Student: Which surface does this nanobody cover on its target, a bacterial YdeI/OmpD-associated family protein?
Target: MSADPSGLRRPRHPIPDFVMTALNERGLMKAYKARPAYQQNDYIGWINQAKRQETREKRLRQMLDELEAGGVYMNMKHPASERA
Starting nanobody: DVQLVESGGGLVQAGGSLGLSCAASGTKFLIVEMGWYRQAPGKQREMVATSYLSGRTEYADSAKGRFTISRDNAKNTVYLQMNSLKPEDTAVYYCNYRVADESDYTYDYWGQGTQVTVSS

Predicted complex (target, then binder):
């Protein structure tokens, strides 16, 4: 019953070390943490589900590129994260 | 305002198959997760399968290899194909849509449920 009137904040999954390293190396940790939990968690799960290293690296690179560009999530427009 | 309509439940013999569908209407917000949960008598509601915007899926261990979730984003519809059904799959099956606004919050919407009964 004690629901948040605006909805539920979802827990954020721990960032794997290799993802954390890549975020820090590109200076994107602040941009990552500014994304909603559903994006953070889906990025992590999506990267981890890759069976081949090449696919995992491509997915990591896509996340980093989208964070740097802003306004995009999984090739879809996301106006709330646009960089002014 | 989101309204969810499940269909496809029923009675089936063990080893049989059923397909469930759930269509959403009434939302302008992004549906970020679509999933299926179930609740058997005397048990807590449990996740069966979830589909994410990335195309990633997750399954409960009890469903892996037998159930397949799929989604049609254009129709805001999620499907669950259930094969090799067992009596322990008997439950009320609920679809769940998770909708995001532009903040850090998400909202869960639940269907009313459809009964699946698997006889031995």
């Amino acid at each position: 019953m004690s629901a948040d009137p605006s909805g539920l904040r979802r827990p954020r999954h721990p960032i794997p070390d290799f993802v954390m390293t890549a975020l820090n190396e590109r200076g994107l940790m602040k941009a990552y943490k500014a994304r909603p939990a559903y994006q953070q968690n889906d990025y992590i799960g999506w990267i981890n589900q890759a069976k081949r290293q090449e696919t995992r690296e491509k997915r990591l690179r896509q996340m980093l590129d989208e964070l740097e560009a802003g306004g995009v999530y999984m090739n879809m427009k996301h106006p709330a994260s646009e960089r002014a | 305002d989101v309204q969810l309509v499940e269909s496809g439940g029923g009675l089936v013999q063990a080893g049989g198959s059923l397909g469930l569908s759930c269509a959403a209407s009434g939302t302008k917000f992004l549906i970020v997760e679509m999933g299926w949960y179930r609740q058997a008598p005397g048990k807590q509601r449990e996740m069966v399968a979830t589909s994410y915007l990335s195309g990633r899926t997750e399954y409960a261990d009890s469903a892996k290899g037998r159930f397949t979730i799929s989604r049609d984003n254009a129709k805001n519809t999620v499907y669950l194909q259930m094969n090799s059904l067992k009596p322990e799959d008997t439950a009320v099956y609920y679809c769940n849509y998770r909708v995001a606004d532009e903040s850090d919050y998400t909202y869960d919407y639940w269907g009313q449920g459809t009964q699946v009964t698997v006889s031995s």

Tutor: It covers a helical stretch from Tyr38 to Gln49, plus loops carrying Arg10, Tyr73 and Met76. Numbering runs sequentially along each chain, without an antibody scheme. Every structure and binding outcome here is computed, not measured. Each mutant is compared with the reference, the best design so far.

Student: What about Tyr52Thr + Ser103Tyr + Thr106Lys? Binder Tyr52 rests on target Asp42, Thr106 on target Tyr38, and Ser103 has no steady partner.

Tutor: Predicted affinity is far lower, and no reliable pose emerges. Disturbing both helix contacts may be responsible, but the changes cannot be separated.

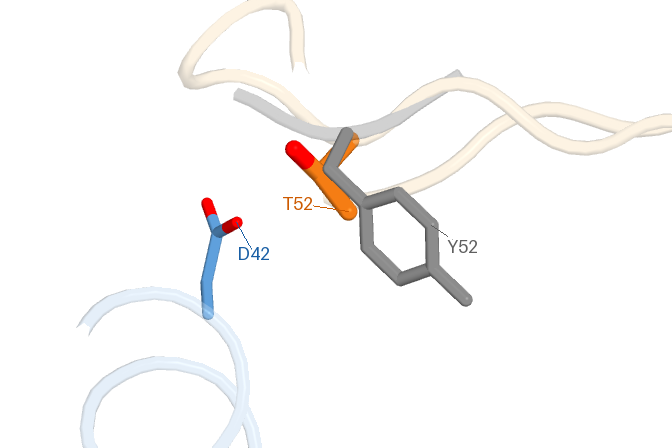
Tyr52Thr laid onto the reference pose near target Asp42, with the old side chain gray, the new one orange and target residues blue. In every panel, a dashed line is a polar contact in that particular model; the discussion ignores those that don't recur across predictions.

Student: And Leu53Ile + Glu102Arg + Tyr105Thr? Leu53 in CDR2 touches target Tyr73 and Met76, Glu102 grazes target Ala80, and Tyr105 has no steady contact.

Tutor: This is predicted to boost binding and becomes the reference. Ile53 adds target Met74 to its contacts, while Arg102 and Thr105 hold nothing steadily. Binder Leu30 gains target Met76, and Arg56 bonds to target Asn41's backbone. Better hydrophobic packing is plausible, though no change is isolated.

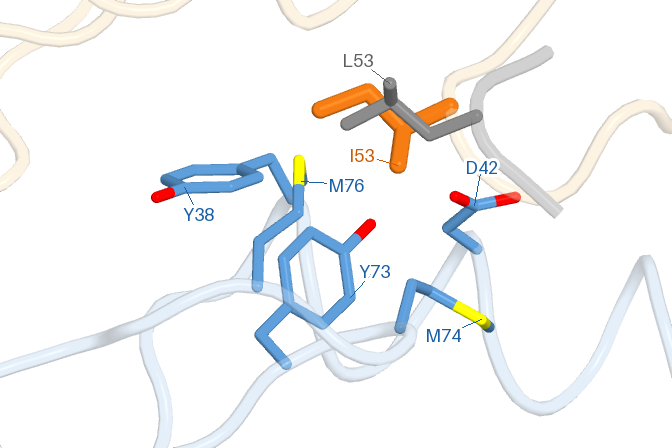
Leu53Ile with target Tyr73, Met74 and Met76.

Student: Arg98Lys + Asp104Gly + Tyr107Ser, in CDR3? Arg98 lies against target Arg10, Asp104 hydrogen-bonds to target Tyr38 and His78, and Tyr107 touches target Ala3.

Tutor: The trio is predicted to destabilize the complex greatly, leaving no trustworthy pose. Glycine cannot make aspartate's side-chain bonds, which may contribute.

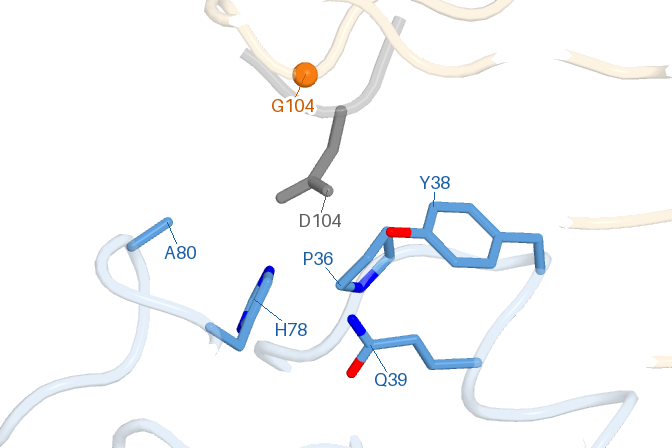
Asp104Gly laid onto the reference pose near target Tyr38 and His78.

Student: Val32Ala + Ile53Val + Ser54Thr? Val32 touches target Tyr38, and Ile53 the Tyr73 and methionine patch. Ser54 hydrogen-bonds to target Asp42, against Trp46 and Met74.

Tutor: Conservative as they look, they are predicted to diminish binding sharply. Without a dependable pose, I can only suspect lost packing and crowding at 54.

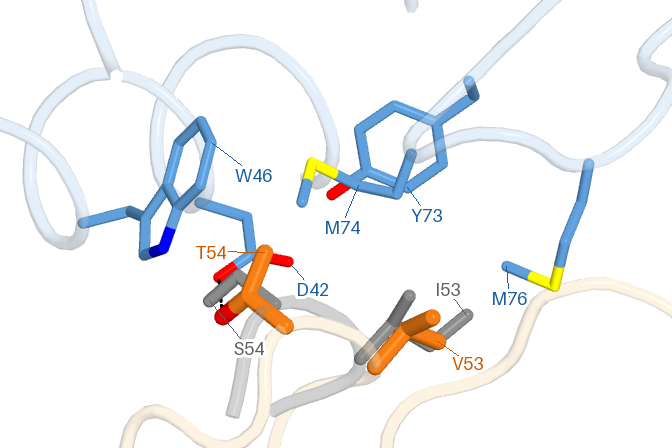
Ser54Thr and Ile53Val with target Asp42, Trp46 and Met74.

Student: Ser54Trp + Arg56Phe + Arg98Trp? Ser54 and Arg98 sit as before, and Arg56 forms a salt bridge with target Asp42.

Tutor: Predicted affinity is much lower, and the pose shifts. Trp54 spreads over the target helix, Phe56 touches only Gln49, and Trp98 meets Arg10 and Tyr38. The added bulk apparently cannot replace the polar bonds to Asp42.

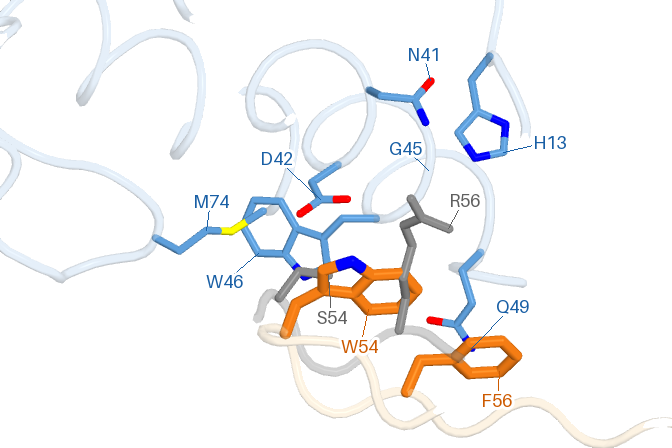
Ser54Trp and Arg56Phe with target Asp42, Trp46 and Gln49.

Student: Tyr52Lys alone? The tyrosine now only brushes target Asp42.

Tutor: It is predicted to destabilize the complex severely. Lys52 touches Asp42 without forming a salt bridge, and binder Arg56 loses its bond to target Asn41. The ring may support the shape of CDR2.

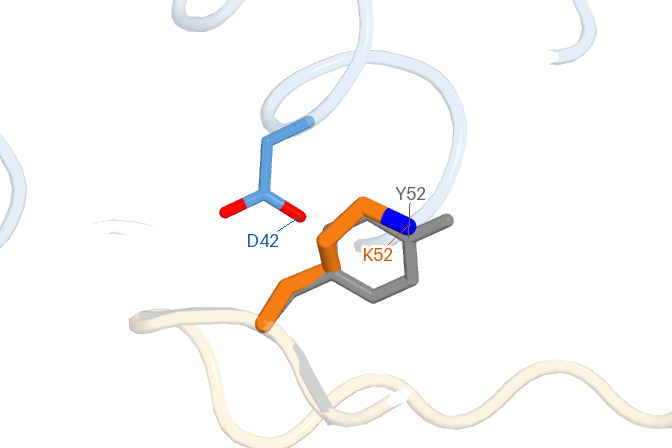
Tyr52Lys with target Asp42.

Student: Ser54Asp + Glu58Asn + Asp104Thr? All three hydrogen-bond to the target: Ser54 to Asp42, Glu58 to His13, and Asp104 to Tyr38 and His78.

Tutor: Predicted affinity is far lower, with no credible pose. Placing a negative charge beside Asp42 is one possible cause.

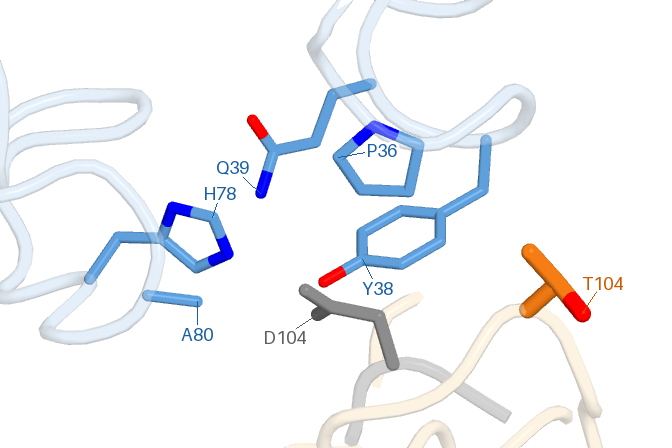
Asp104Thr laid onto the reference pose near target Tyr38 and His78.

Student: Arg56Tyr + Glu58Asp? Arg56 bonds to target Asn41 and Asp42, and Glu58 to target His13.

Tutor: The pair is predicted to stabilize the complex and becomes the reference. Tyr56 hydrogen-bonds to His13 and lies across target Gly45, Trp46 and Gln49, while Asp58 barely reaches His13. Binder Tyr37 gains a bond to target Arg10. Glycine leaves room for a flat ring, which may offset the lost salt bridge.

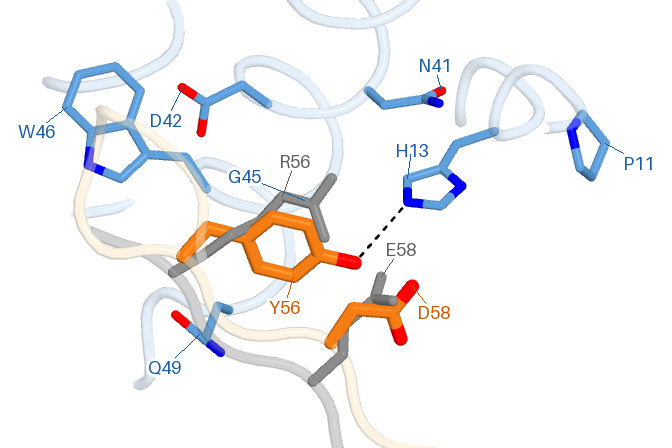
Arg56Tyr and Glu58Asp with target His13, Gly45, Trp46 and Gln49.

Student: Val32Ala + Ser54Gly? Val32 still touches target Tyr38, and Ser54 bonds to target Asp42.

Tutor: These are predicted to diminish binding greatly, and the pose is unresolved. Losing the hydroxyl, the valine's packing, or both could explain it.

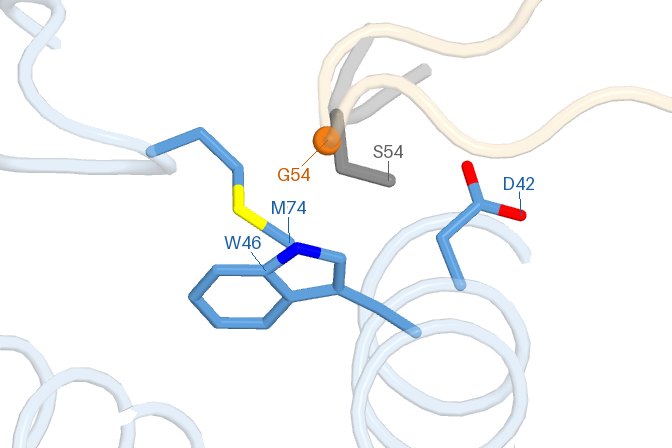
Ser54Gly with target Asp42, Trp46 and Met74.

Student: Ala100Arg + Asp108Trp? Ala100 sits against target Tyr38. Asp108 pairs with target Arg10 but lies near the like-charged Asp4.

Tutor: Predicted affinity is much lower, without a reliable pose. Tryptophan cannot keep that salt bridge, and arginine may crowd Tyr38.

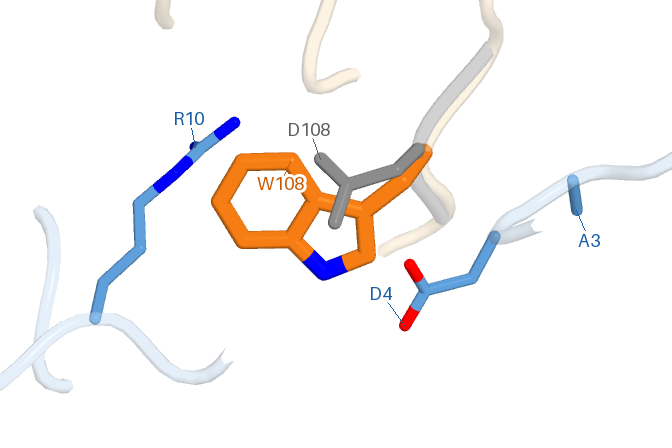
Asp108Trp laid onto the reference pose near target Ala3, Asp4 and Arg10.

Student: Gly55Ser + Asp104Trp? Gly55 skims target Gln49, and Asp104 bonds to target Tyr38 and His78.

Tutor: They are predicted to destabilize the complex substantially. Ser55 makes only glancing contact. Trp104 touches target Tyr38, Tyr73 and His78 without hydrogen bonds, and binder Ile53 loses its backbone bond to target Asp42. Packing seems a poor substitute here.

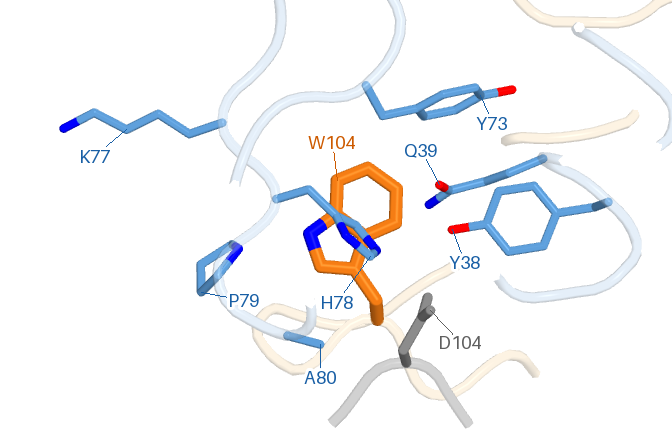
Asp104Trp with target Tyr38, Tyr73 and His78.

Student: Asn96Glu + Asp104Phe? Asn96 hydrogen-bonds to target Arg10, and Asp104 to its usual partners.

Tutor: Predicted affinity is lower. Glu96 hardly reaches Arg10 despite the opposite charge, and Phe104 rests on target His78 and Pro79. Lost hydrogen bonds at either position could be the cause.

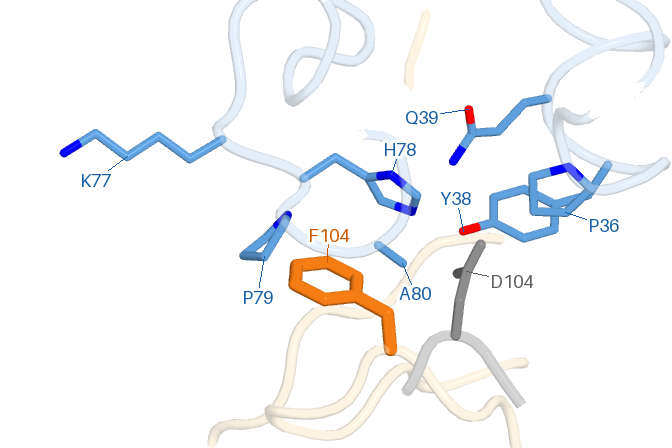
Asp104Phe with target Tyr38, His78 and Pro79.

Student: Phe29Tyr, in CDR1? Phe29 has no steady target contact.

Tutor: It is predicted to diminish binding. Tyr29 has no steady partner either, so the contacts don't explain this.

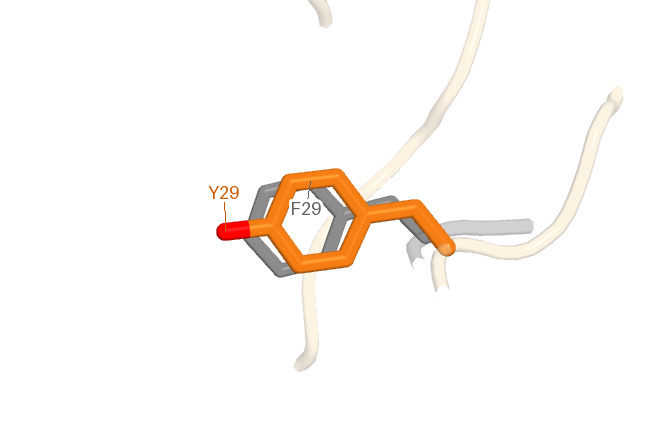
Phe29Tyr, with no target residue close enough to draw.

Student: Tyr52Met + Ile53Phe + Asp104Leu? Tyr52 touches target Asn41 and Asp42, Ile53 bonds to Asp42 through its backbone, and Asp104 holds target Tyr38 and His78.

Tutor: Predicted affinity is far lower. Met52 keeps only Asp42. Phe53 covers the methionine patch without the backbone bond, and Leu104 touches just target Pro36 and Ala80. Again, lost polar anchors may be responsible.

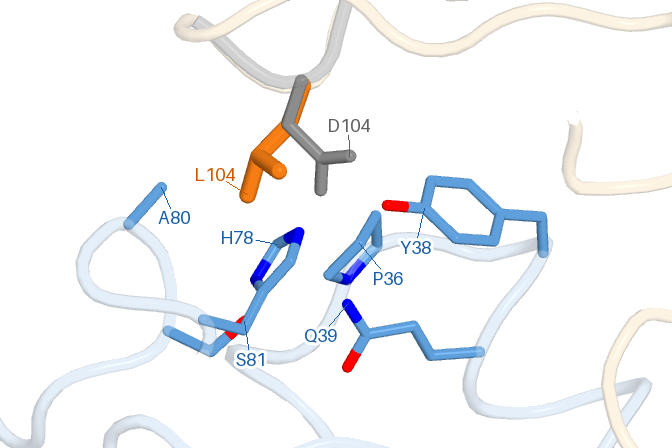
Asp104Leu with target Pro36, Tyr38, His78 and Ala80.

Student: Tyr56Ser? The ring spans target His13, Gly45, Trp46 and Gln49.

Tutor: This is predicted to destabilize the complex. Ser56 bonds to target Asp42 and touches Trp46, and binder Asp58 picks up His13. These gains evidently fall short, suggesting that tyrosine's broad coverage matters.

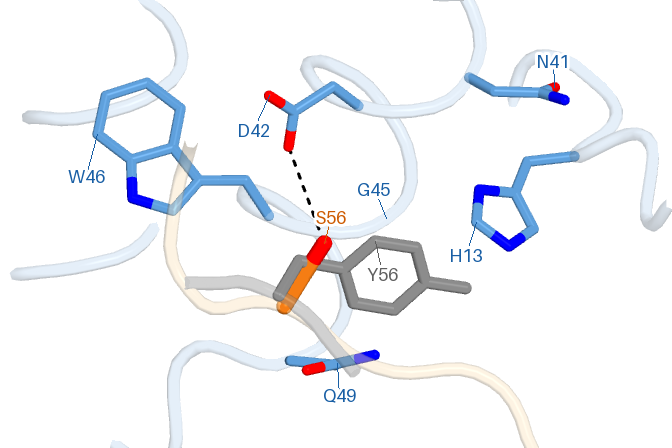
Tyr56Ser with target His13, Asp42 and Trp46.

Student: Ala100Phe? The alanine lies against target Tyr38.

Tutor: It is predicted to diminish binding steeply. Phe100 meets target His78 instead, binder Asp104 loses Tyr38, and Ile53 loses its bond to target Asp42. There seems to be little room here, consistent with the Arg100 mutant.

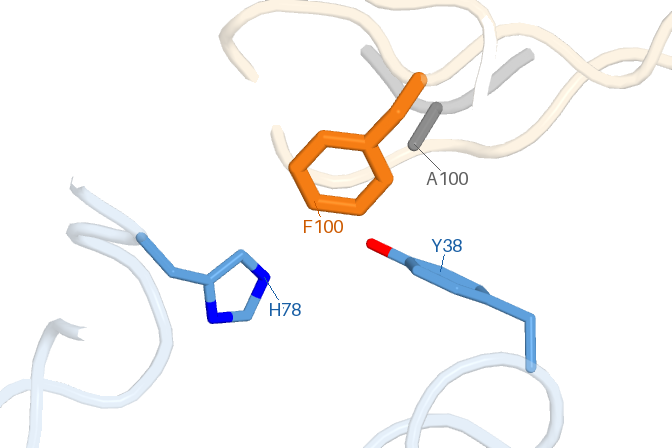
Ala100Phe with target Tyr38 and His78.

Student: Leu30Trp + Ser54Lys? Leu30 touches target Met76, and Ser54 bonds to target Asp42.

Tutor: Predicted affinity is much lower, and no convincing pose appears. Lysine complements Asp42's charge but may not fit, and tryptophan could also interfere.

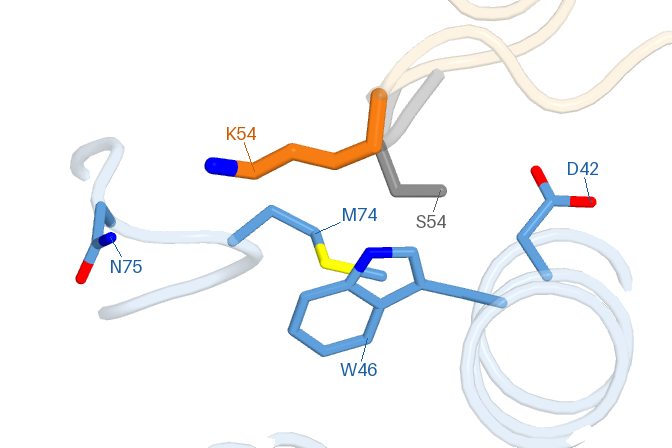
Ser54Lys with target Asp42, Trp46 and Met74.

Student: Arg98Leu? Arg98 presses against target Arg10, positive beside positive.

Tutor: This is predicted to boost binding and becomes the reference. Leu98 packs against target Arg10 and Tyr38, although binder Tyr37 loses its bond to Arg10. It probably relieves repulsion while adding nonpolar contact. Lysine kept the charge and tryptophan is bulkier, but both came with other changes.

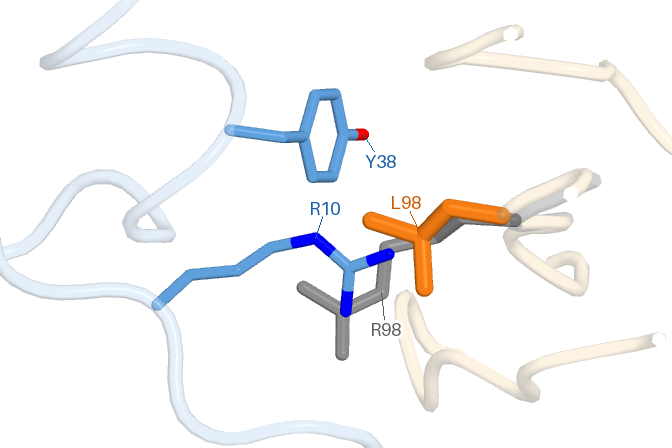
Arg98Leu with target Arg10 and Tyr38.

Student: Which design is best overall?

Tutor: That one, carrying Leu53Ile + Arg56Tyr + Glu58Asp + Arg98Leu + Glu102Arg + Tyr105Thr. Its predicted affinity is far higher than the start's, and its interface is modelled with confidence.
Final nanobody: DVQLVESGGGLVQAGGSLGLSCAASGTKFLIVEMGWYRQAPGKQREMVATSYISGYTDYADSAKGRFTISRDNAKNTVYLQMNSLKPEDTAVYYCNYLVADRSDTTYDYWGQGTQVTVSS

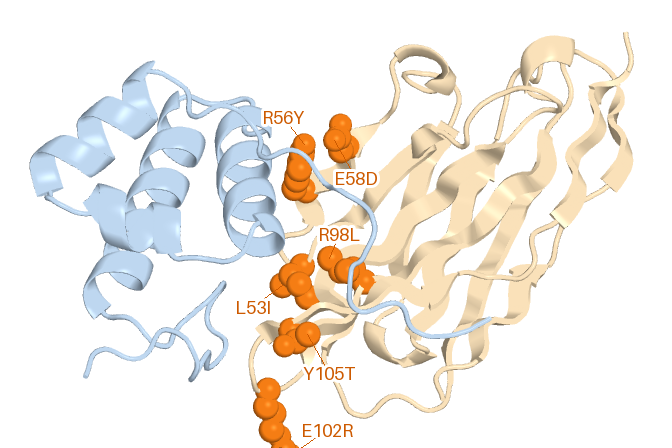
The final complex, target pale blue and binder pale orange, with side chains that differ from the start as orange spheres.

Student: What does this target want from a binder?

Tutor: In CDR2, the predictions favor Ser54 and the Ile53 backbone bonding to target Asp42, with Tyr52 alongside. Ile53 and CDR1's Leu30 supply hydrophobic cover for the target's methionine patch, and Tyr56 lies across the helix to reach His13.

Around target Tyr38, they favor compact Val32 and Ala100, with Asp104 hydrogen-bonding to it and to His78. Around target Arg10, they favor acidic Glu33 and Asp108, polar Asn96 and neutral Leu98.

They disfavor positive charge at 98, bulk at 100, lysine at 52 and shrinking 56 to serine. Every mutant replacing Ser54 or Asp104 also has lower predicted affinity, although neither is ever changed alone.